# Mutating an antibody Fv against DinB

The target is damage-inducible protein DinB from Bacillaceae: MFRQMEDFVHVWERETAQTSKLLSYLSDESLSQKVAPDHFTLEKLGVHLSQAITFMMSSAGLDLAPLEEHDAYNANEIKALYEQTANGFVRVLQEQWNDEKLSETTTFFGSETTYGSILYLLLQHQTHHRGQMTVLMRQAGLTVPGMVGPSREEWAAMKG

The starting Fv, numbered sequentially along VH and along VL, is: VH: QVQLVQSGAEVKKPGASVKVSCKASGYTKTSGQINWVRQAPGQGLEWMGDILLFTGSKQYDKKFQGRVTMTRDTSISTAYMELSRLRSDDTAVYYCARFQSKKKKNGNEEVWGQGTTVTVSS VL: DIQMTQSPSFLSASVGDRVTITCRASQGIDRRRAWYQQKPEKAPKRLIYATNNLSSGVPSRFSGSGSGTEFTLTISSLQPEDFATYYCQQRYYNPGTFGQGTKLEIK

Every structure and change in binding described here comes from computation, not from measurement.

1. What happens with VH Q33->W in CDR-H1 and VH G107->E in CDR-H3? The result is a large predicted loss. VH Q33 originally lies against target R91 and hydrogen-bonds to its backbone, while the VH G107 backbone bonds to target N98. The mutant cannot be placed reliably; either larger side chain might crowd the interface.

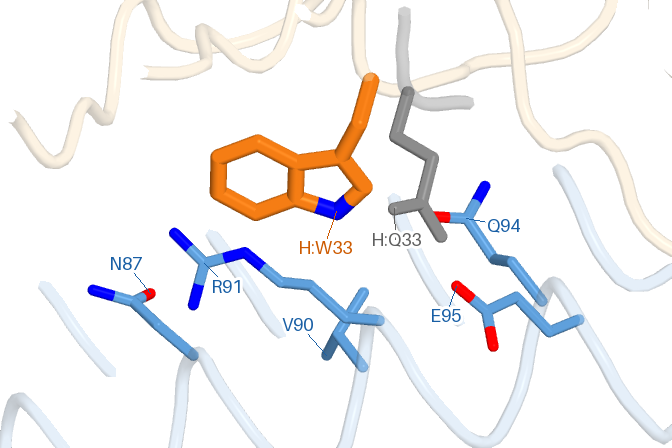
VH Q33->W is shown near target R91, Q94 and E95, with the old side chain gray, the new one orange and the target blue. These views use one predicted model apiece and draw its polar contacts as dashes; the discussion ignores those that don't recur across predictions.

2. How do VH F99->L in CDR-H3 and VL R91->K in CDR-L3 fare? They rank far lower than the starting design, still the current lead. Leucine touches target E95 as phenylalanine does, and lysine preserves arginine's salt bridge to it, so the contacts leave the drop unexplained.

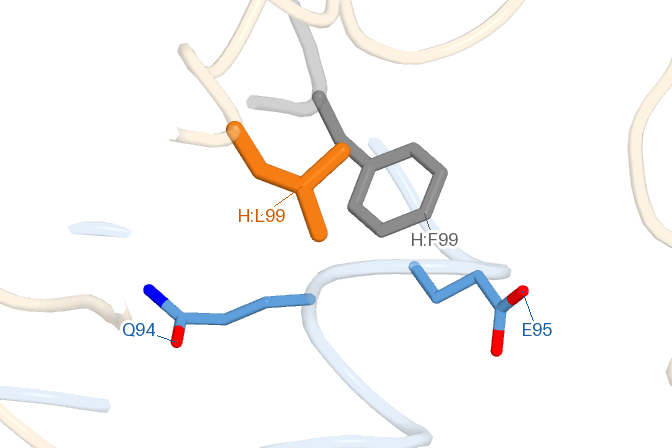
VH F99->L appears beside target Q94 and E95.

3. What about VH G32->Q in CDR-H1 with VH N106->W in CDR-H3? The calculation strongly disfavors them. In the current lead, VH G32 only grazes target Q94, and VH N106 has no lasting partner. No dependable binding geometry emerges for the mutant, perhaps because added bulk alters a loop's shape.

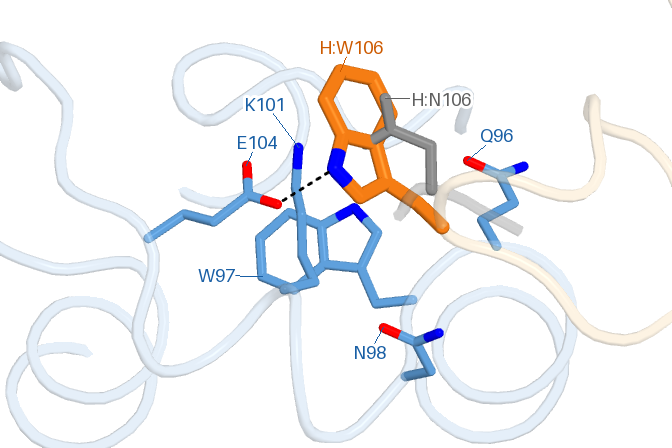
VH N106->W is drawn with target Q96, W97 and N98.

4. What follows from VH N106->K and VH N108->L, both in CDR-H3? A predicted gain makes this mutant the current lead. VH K106 now reaches target E100, whose charge it complements. VH 108 trades hydrogen bonds to the backbone of target Q94, E95 and W97 for packing against target E95, Q96 and N98. Even polar residues offer carbon surfaces that leucine can cover, though either mutation could supply the benefit.

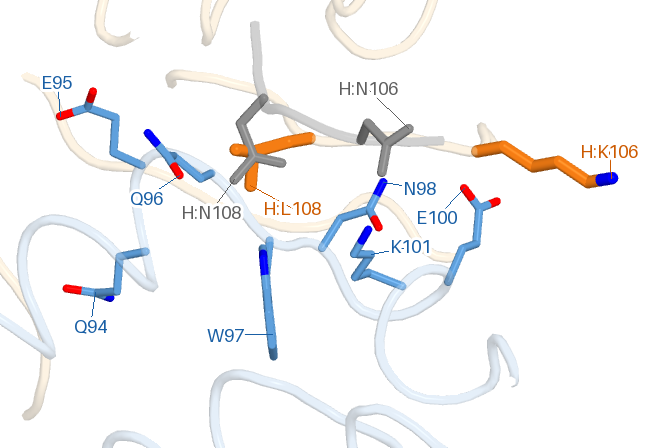
VH N108->L and N106->K are shown with target E95, Q96, N98 and E100.

5. How does CDR-H3 respond to VH K104->G and VH G107->T? The mutant badly underperforms in silico and has no reliable placement. In the current lead, VH K104 makes no persistent contact, and VH G107 merely brushes target N98 and E100. Glycine permits unusual backbone angles, so relocating it may reshape the loop.

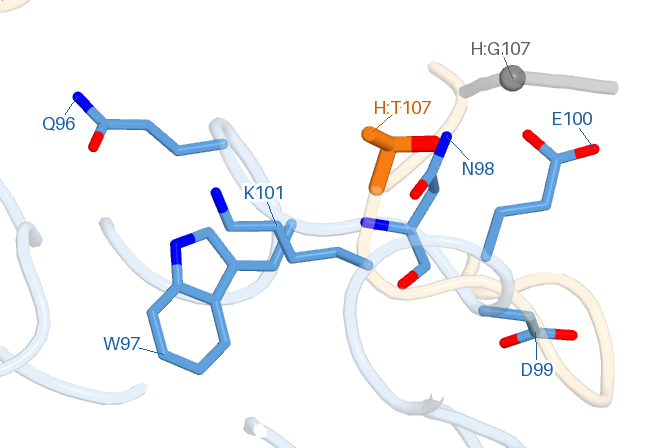
VH G107->T is overlaid on the earlier design's pose near target N98, D99 and E100.

6. What do two tryptophans do, VH G32->W in CDR-H1 and VH K58->W in CDR-H2? They are predicted to be highly deleterious. The current lead's VH G32 backbone hydrogen-bonds to target E13, while VH K58 skims target R91. The mutant's geometry is uncertain, but a second loss involving VH G32 suggests little room there.

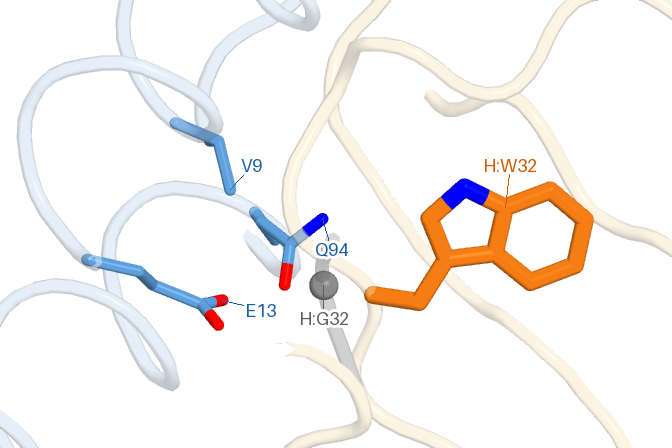
VH G32->W is laid onto the earlier design's pose beside target V9, E13 and Q94.

7. Where do VH T55->N in CDR-H2, VH S101->N in CDR-H3 and VL N94->V in CDR-L3 take us? The mutant ranks higher, and all three carry forward. VH 55 leaves target E13 and hydrogen-bonds to target N87, a natural pairing of amides. VH 101 gives up a hydrogen bond to the target D99 side chain, keeps one to its backbone and adds packing against target N98. VL 94 has no stable contact either way, and the individual contributions remain unresolved.

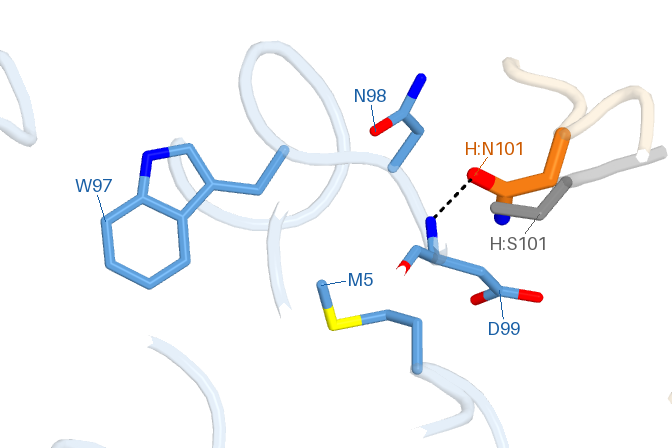
VH S101->N appears with target W97, N98 and D99.

8. What comes of VH S31->N in CDR-H1, VH K103->R in CDR-H3 and VL Y92->F in CDR-L3? They are predicted to be neutral, so the current lead stays. VH 31 still touches target V9, exchanging packing on target E6 for hydrogen bonds involving target E6 and Q94. VH 103 loses a marginal contact with target E100. VL 92 meets target A65 with or without its hydroxyl.

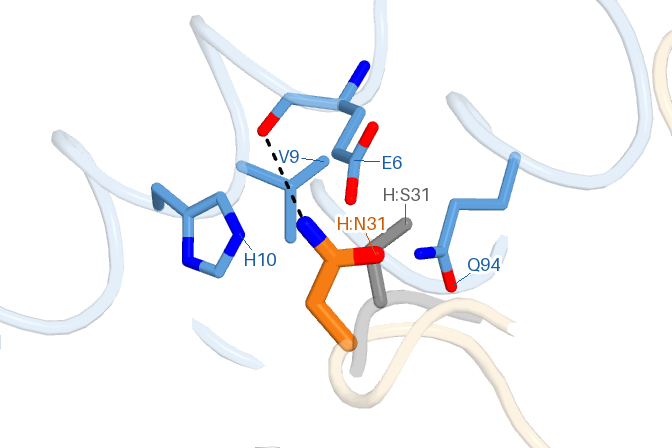
VH S31->N is shown among target E6, V9, H10 and Q94.

9. Suppose CDR-H2 takes VH L52->G and VH F54->W: what then? We get a large predicted loss. Tryptophan leaves target E13 and reaches target N87 and R91, the residues VH L52 normally covers, while glycine scarcely reaches target R91. VH Q33 and D50 also lose interactions with that arginine, so disrupted packing around it may be the cost.

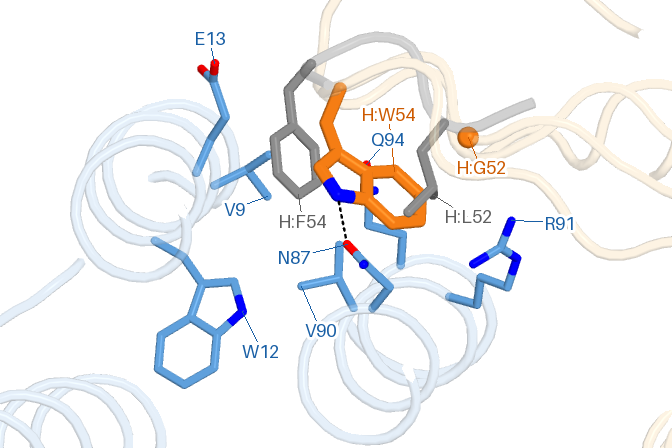
VH F54->W and L52->G are drawn with target V9, E13, N87, V90 and R91.

10. What is the effect of VH F99->Y in CDR-H3 with VL Y92->F in CDR-L3? The ranking hardly moves, and neither is kept. VH 99 still rests against target Q94 and E95, and VL 92 against target A65. The rings appear to do the packing, with the hydroxyls mattering little.

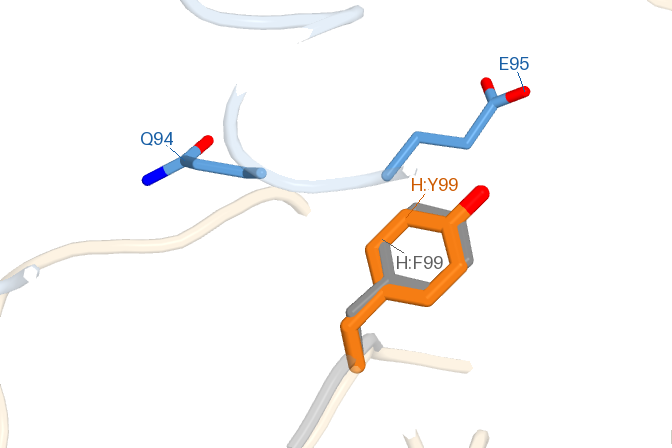
VH F99->Y sits beside target Q94 and E95.

11. How does the calculation judge VH Y27->F in CDR-H1 with VH L52->Y in CDR-H2? It heavily disfavors the pair. Neither residue at VH 27 engages the target consistently. VH Y52 leaves target N87, touches target E13, V90 and R91, and hydrogen-bonds to target E13 and Q94. Yet VH Q33 and D50 again lose interactions with target R91, suggesting that new bonds cannot repay disturbing this cluster.

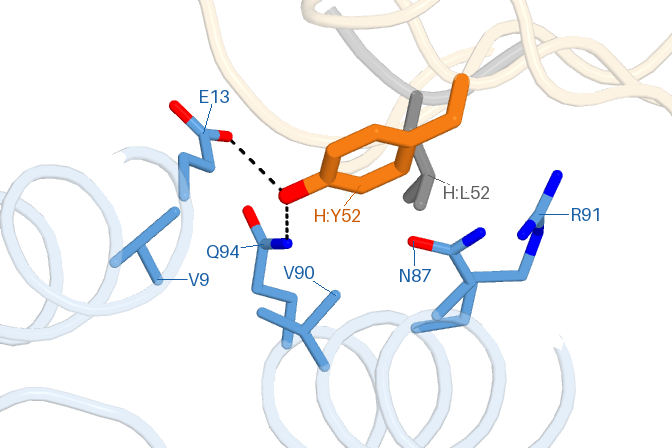
VH L52->Y is shown with target E13, N87, V90, R91 and Q94.

12. And VH L52->E with VH F54->Y, both in CDR-H2? This mutant ranks much lower and yields no trustworthy complex. In the current lead, VH L52 covers target N87 and R91, and VH F54 covers target V9, E13 and V90. Glutamate might seem a partner for arginine, but burying its charge in leucine's place could be costly.

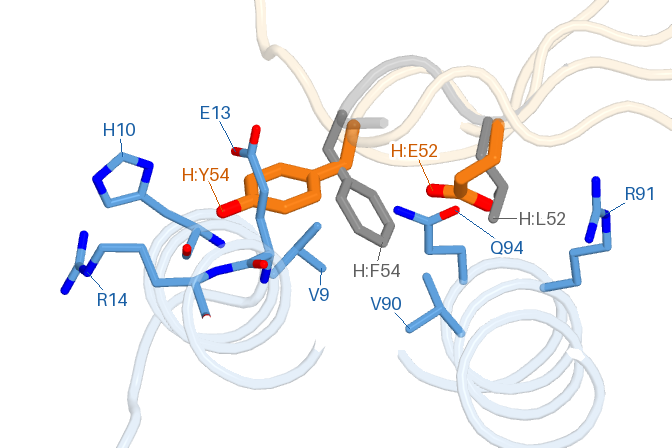
VH F54->Y and L52->E are superimposed on the earlier design's pose near target V9, E13, V90 and R91.

13. What if we introduce charges through VH S31->K in CDR-H1 and VH N55->E in CDR-H2? A steep predicted loss follows. VH 31 swaps packing on target E6 and V9 for a salt bridge to target E13. VH E55 retains the hydrogen bond to target N87 but approaches target E83. Repulsion between these acids, or the lost packing, may outweigh the bridge.

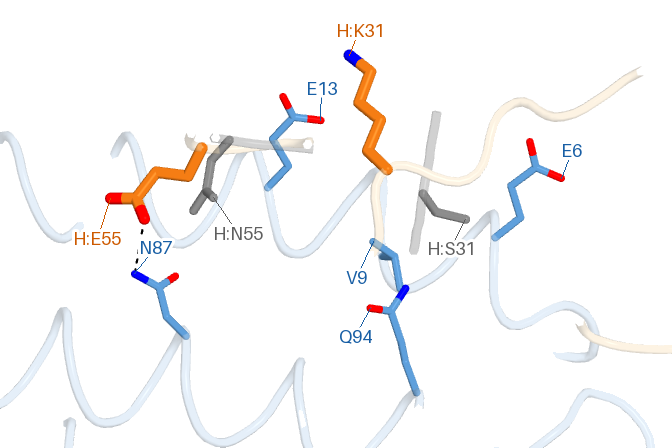
VH S31->K and N55->E appear with target E6, V9, E13 and N87.

14. How about VH S31->T in CDR-H1 and VH F54->G in CDR-H2? The mutant outperforms the current lead in silico and replaces it. With threonine's extra methyl, VH 31 packs against target V9 and H10 instead of E6 and V9. Glycine surrenders the ring's packing on target V9, E13 and V90, while VH L52 picks up target V90. Better seating of the neighbors may offset the missing ring, but neither mutation is tested alone.

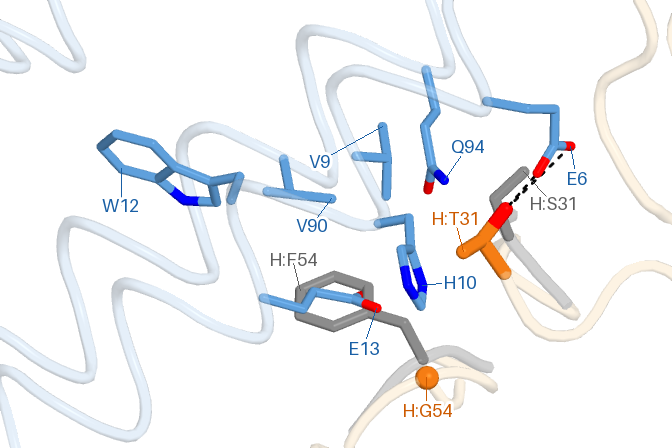
VH S31->T and F54->G are drawn with target V9, H10, E13 and V90.

15. What do VH S57->D in CDR-H2 and VL R91->K in CDR-L3 bring? There is essentially no predicted change, and the current lead stands. Aspartate, like serine, hydrogen-bonds to target N87 and R91, and it adds a salt bridge to the latter. VL K91 maintains the bridge to target E95. Its tolerance here points tentatively to VH F99->L as the trouble in mutant 2.

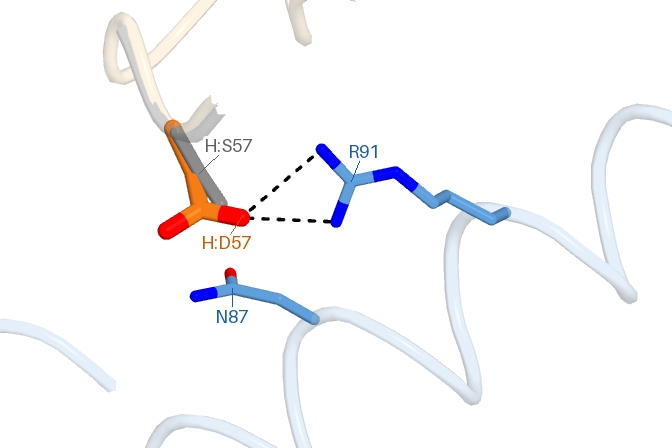
VH S57->D is shown beside target N87 and R91.

16. What happens when VH S57->D instead accompanies its neighbor VH K58->A? The pair ranks about level and is not adopted. Aspartate again bridges to target R91, which VH 58 only grazes before and after. VH L52 slips off target V90 and VH F99 off target Q94. These losses, or the cost of stripping water from aspartate, may cancel the bridge's value.

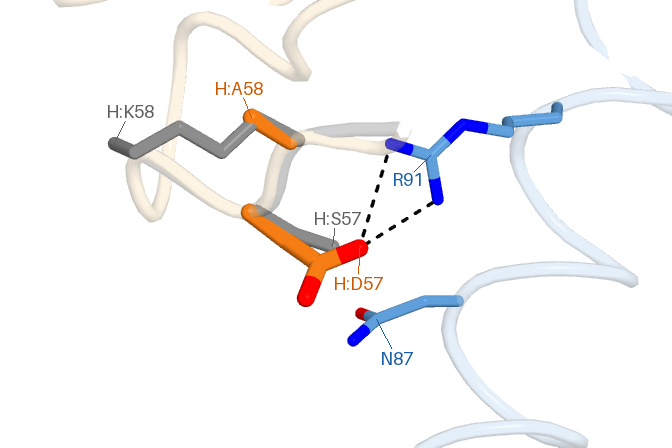
VH S57->D and K58->A appear with target N87 and R91.

The best design overall is mutant 14, which ranks far higher than the start and has a confidently modelled interface. It carries VH S31->T, F54->G, T55->N, S101->N, N106->K and N108->L, plus VL N94->V.

Its sequence is: VH: QVQLVQSGAEVKKPGASVKVSCKASGYTKTTGQINWVRQAPGQGLEWMGDILLGNGSKQYDKKFQGRVTMTRDTSISTAYMELSRLRSDDTAVYYCARFQNKKKKKGLEEVWGQGTTVTVSS VL: DIQMTQSPSFLSASVGDRVTITCRASQGIDRRRAWYQQKPEKAPKRLIYATNNLSSGVPSRFSGSGSGTEFTLTISSLQPEDFATYYCQQRYYVPGTFGQGTKLEIK

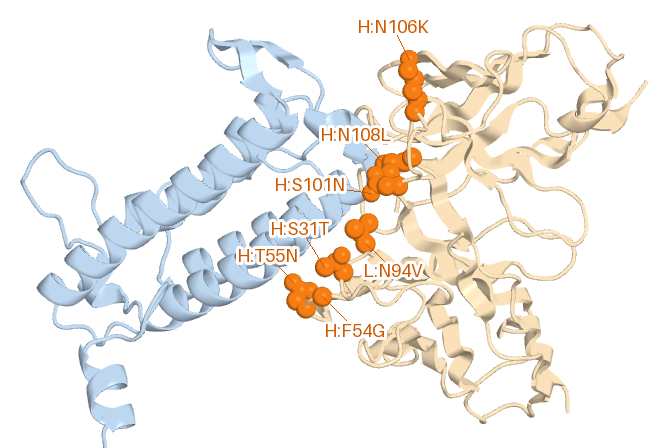
The final complex shows the target in pale blue and the binder in pale orange, with side chains that differ from the start as orange spheres.

So what does DinB want from a binder? The predictions favor surrounding target R91 and N87 with leucine at VH 52, an acid at VH 50 and polar side chains at VH 33, 55, 57 and 59. Along target Q94 to D99, they favor an aromatic ring at VH 99, asparagine at VH 101 and leucine at VH 108. Positive side chains at VL 31, 32 and 91 meet target D63 and E95, a ring at VL 92 covers target A65, and a compact threonine at VH 31 fits target V9 and H10.

Because the mutations come in groups, the warnings are inferences. The calculations disfavor mutants that replace VH L52, enlarge VH G32 or G107, put tryptophan at VH 33, or pair lysine at VH 31 with an acid at VH 55. A ring at VH 54 appears dispensable, and an added salt bridge or hydrogen bond does not guarantee a predicted gain.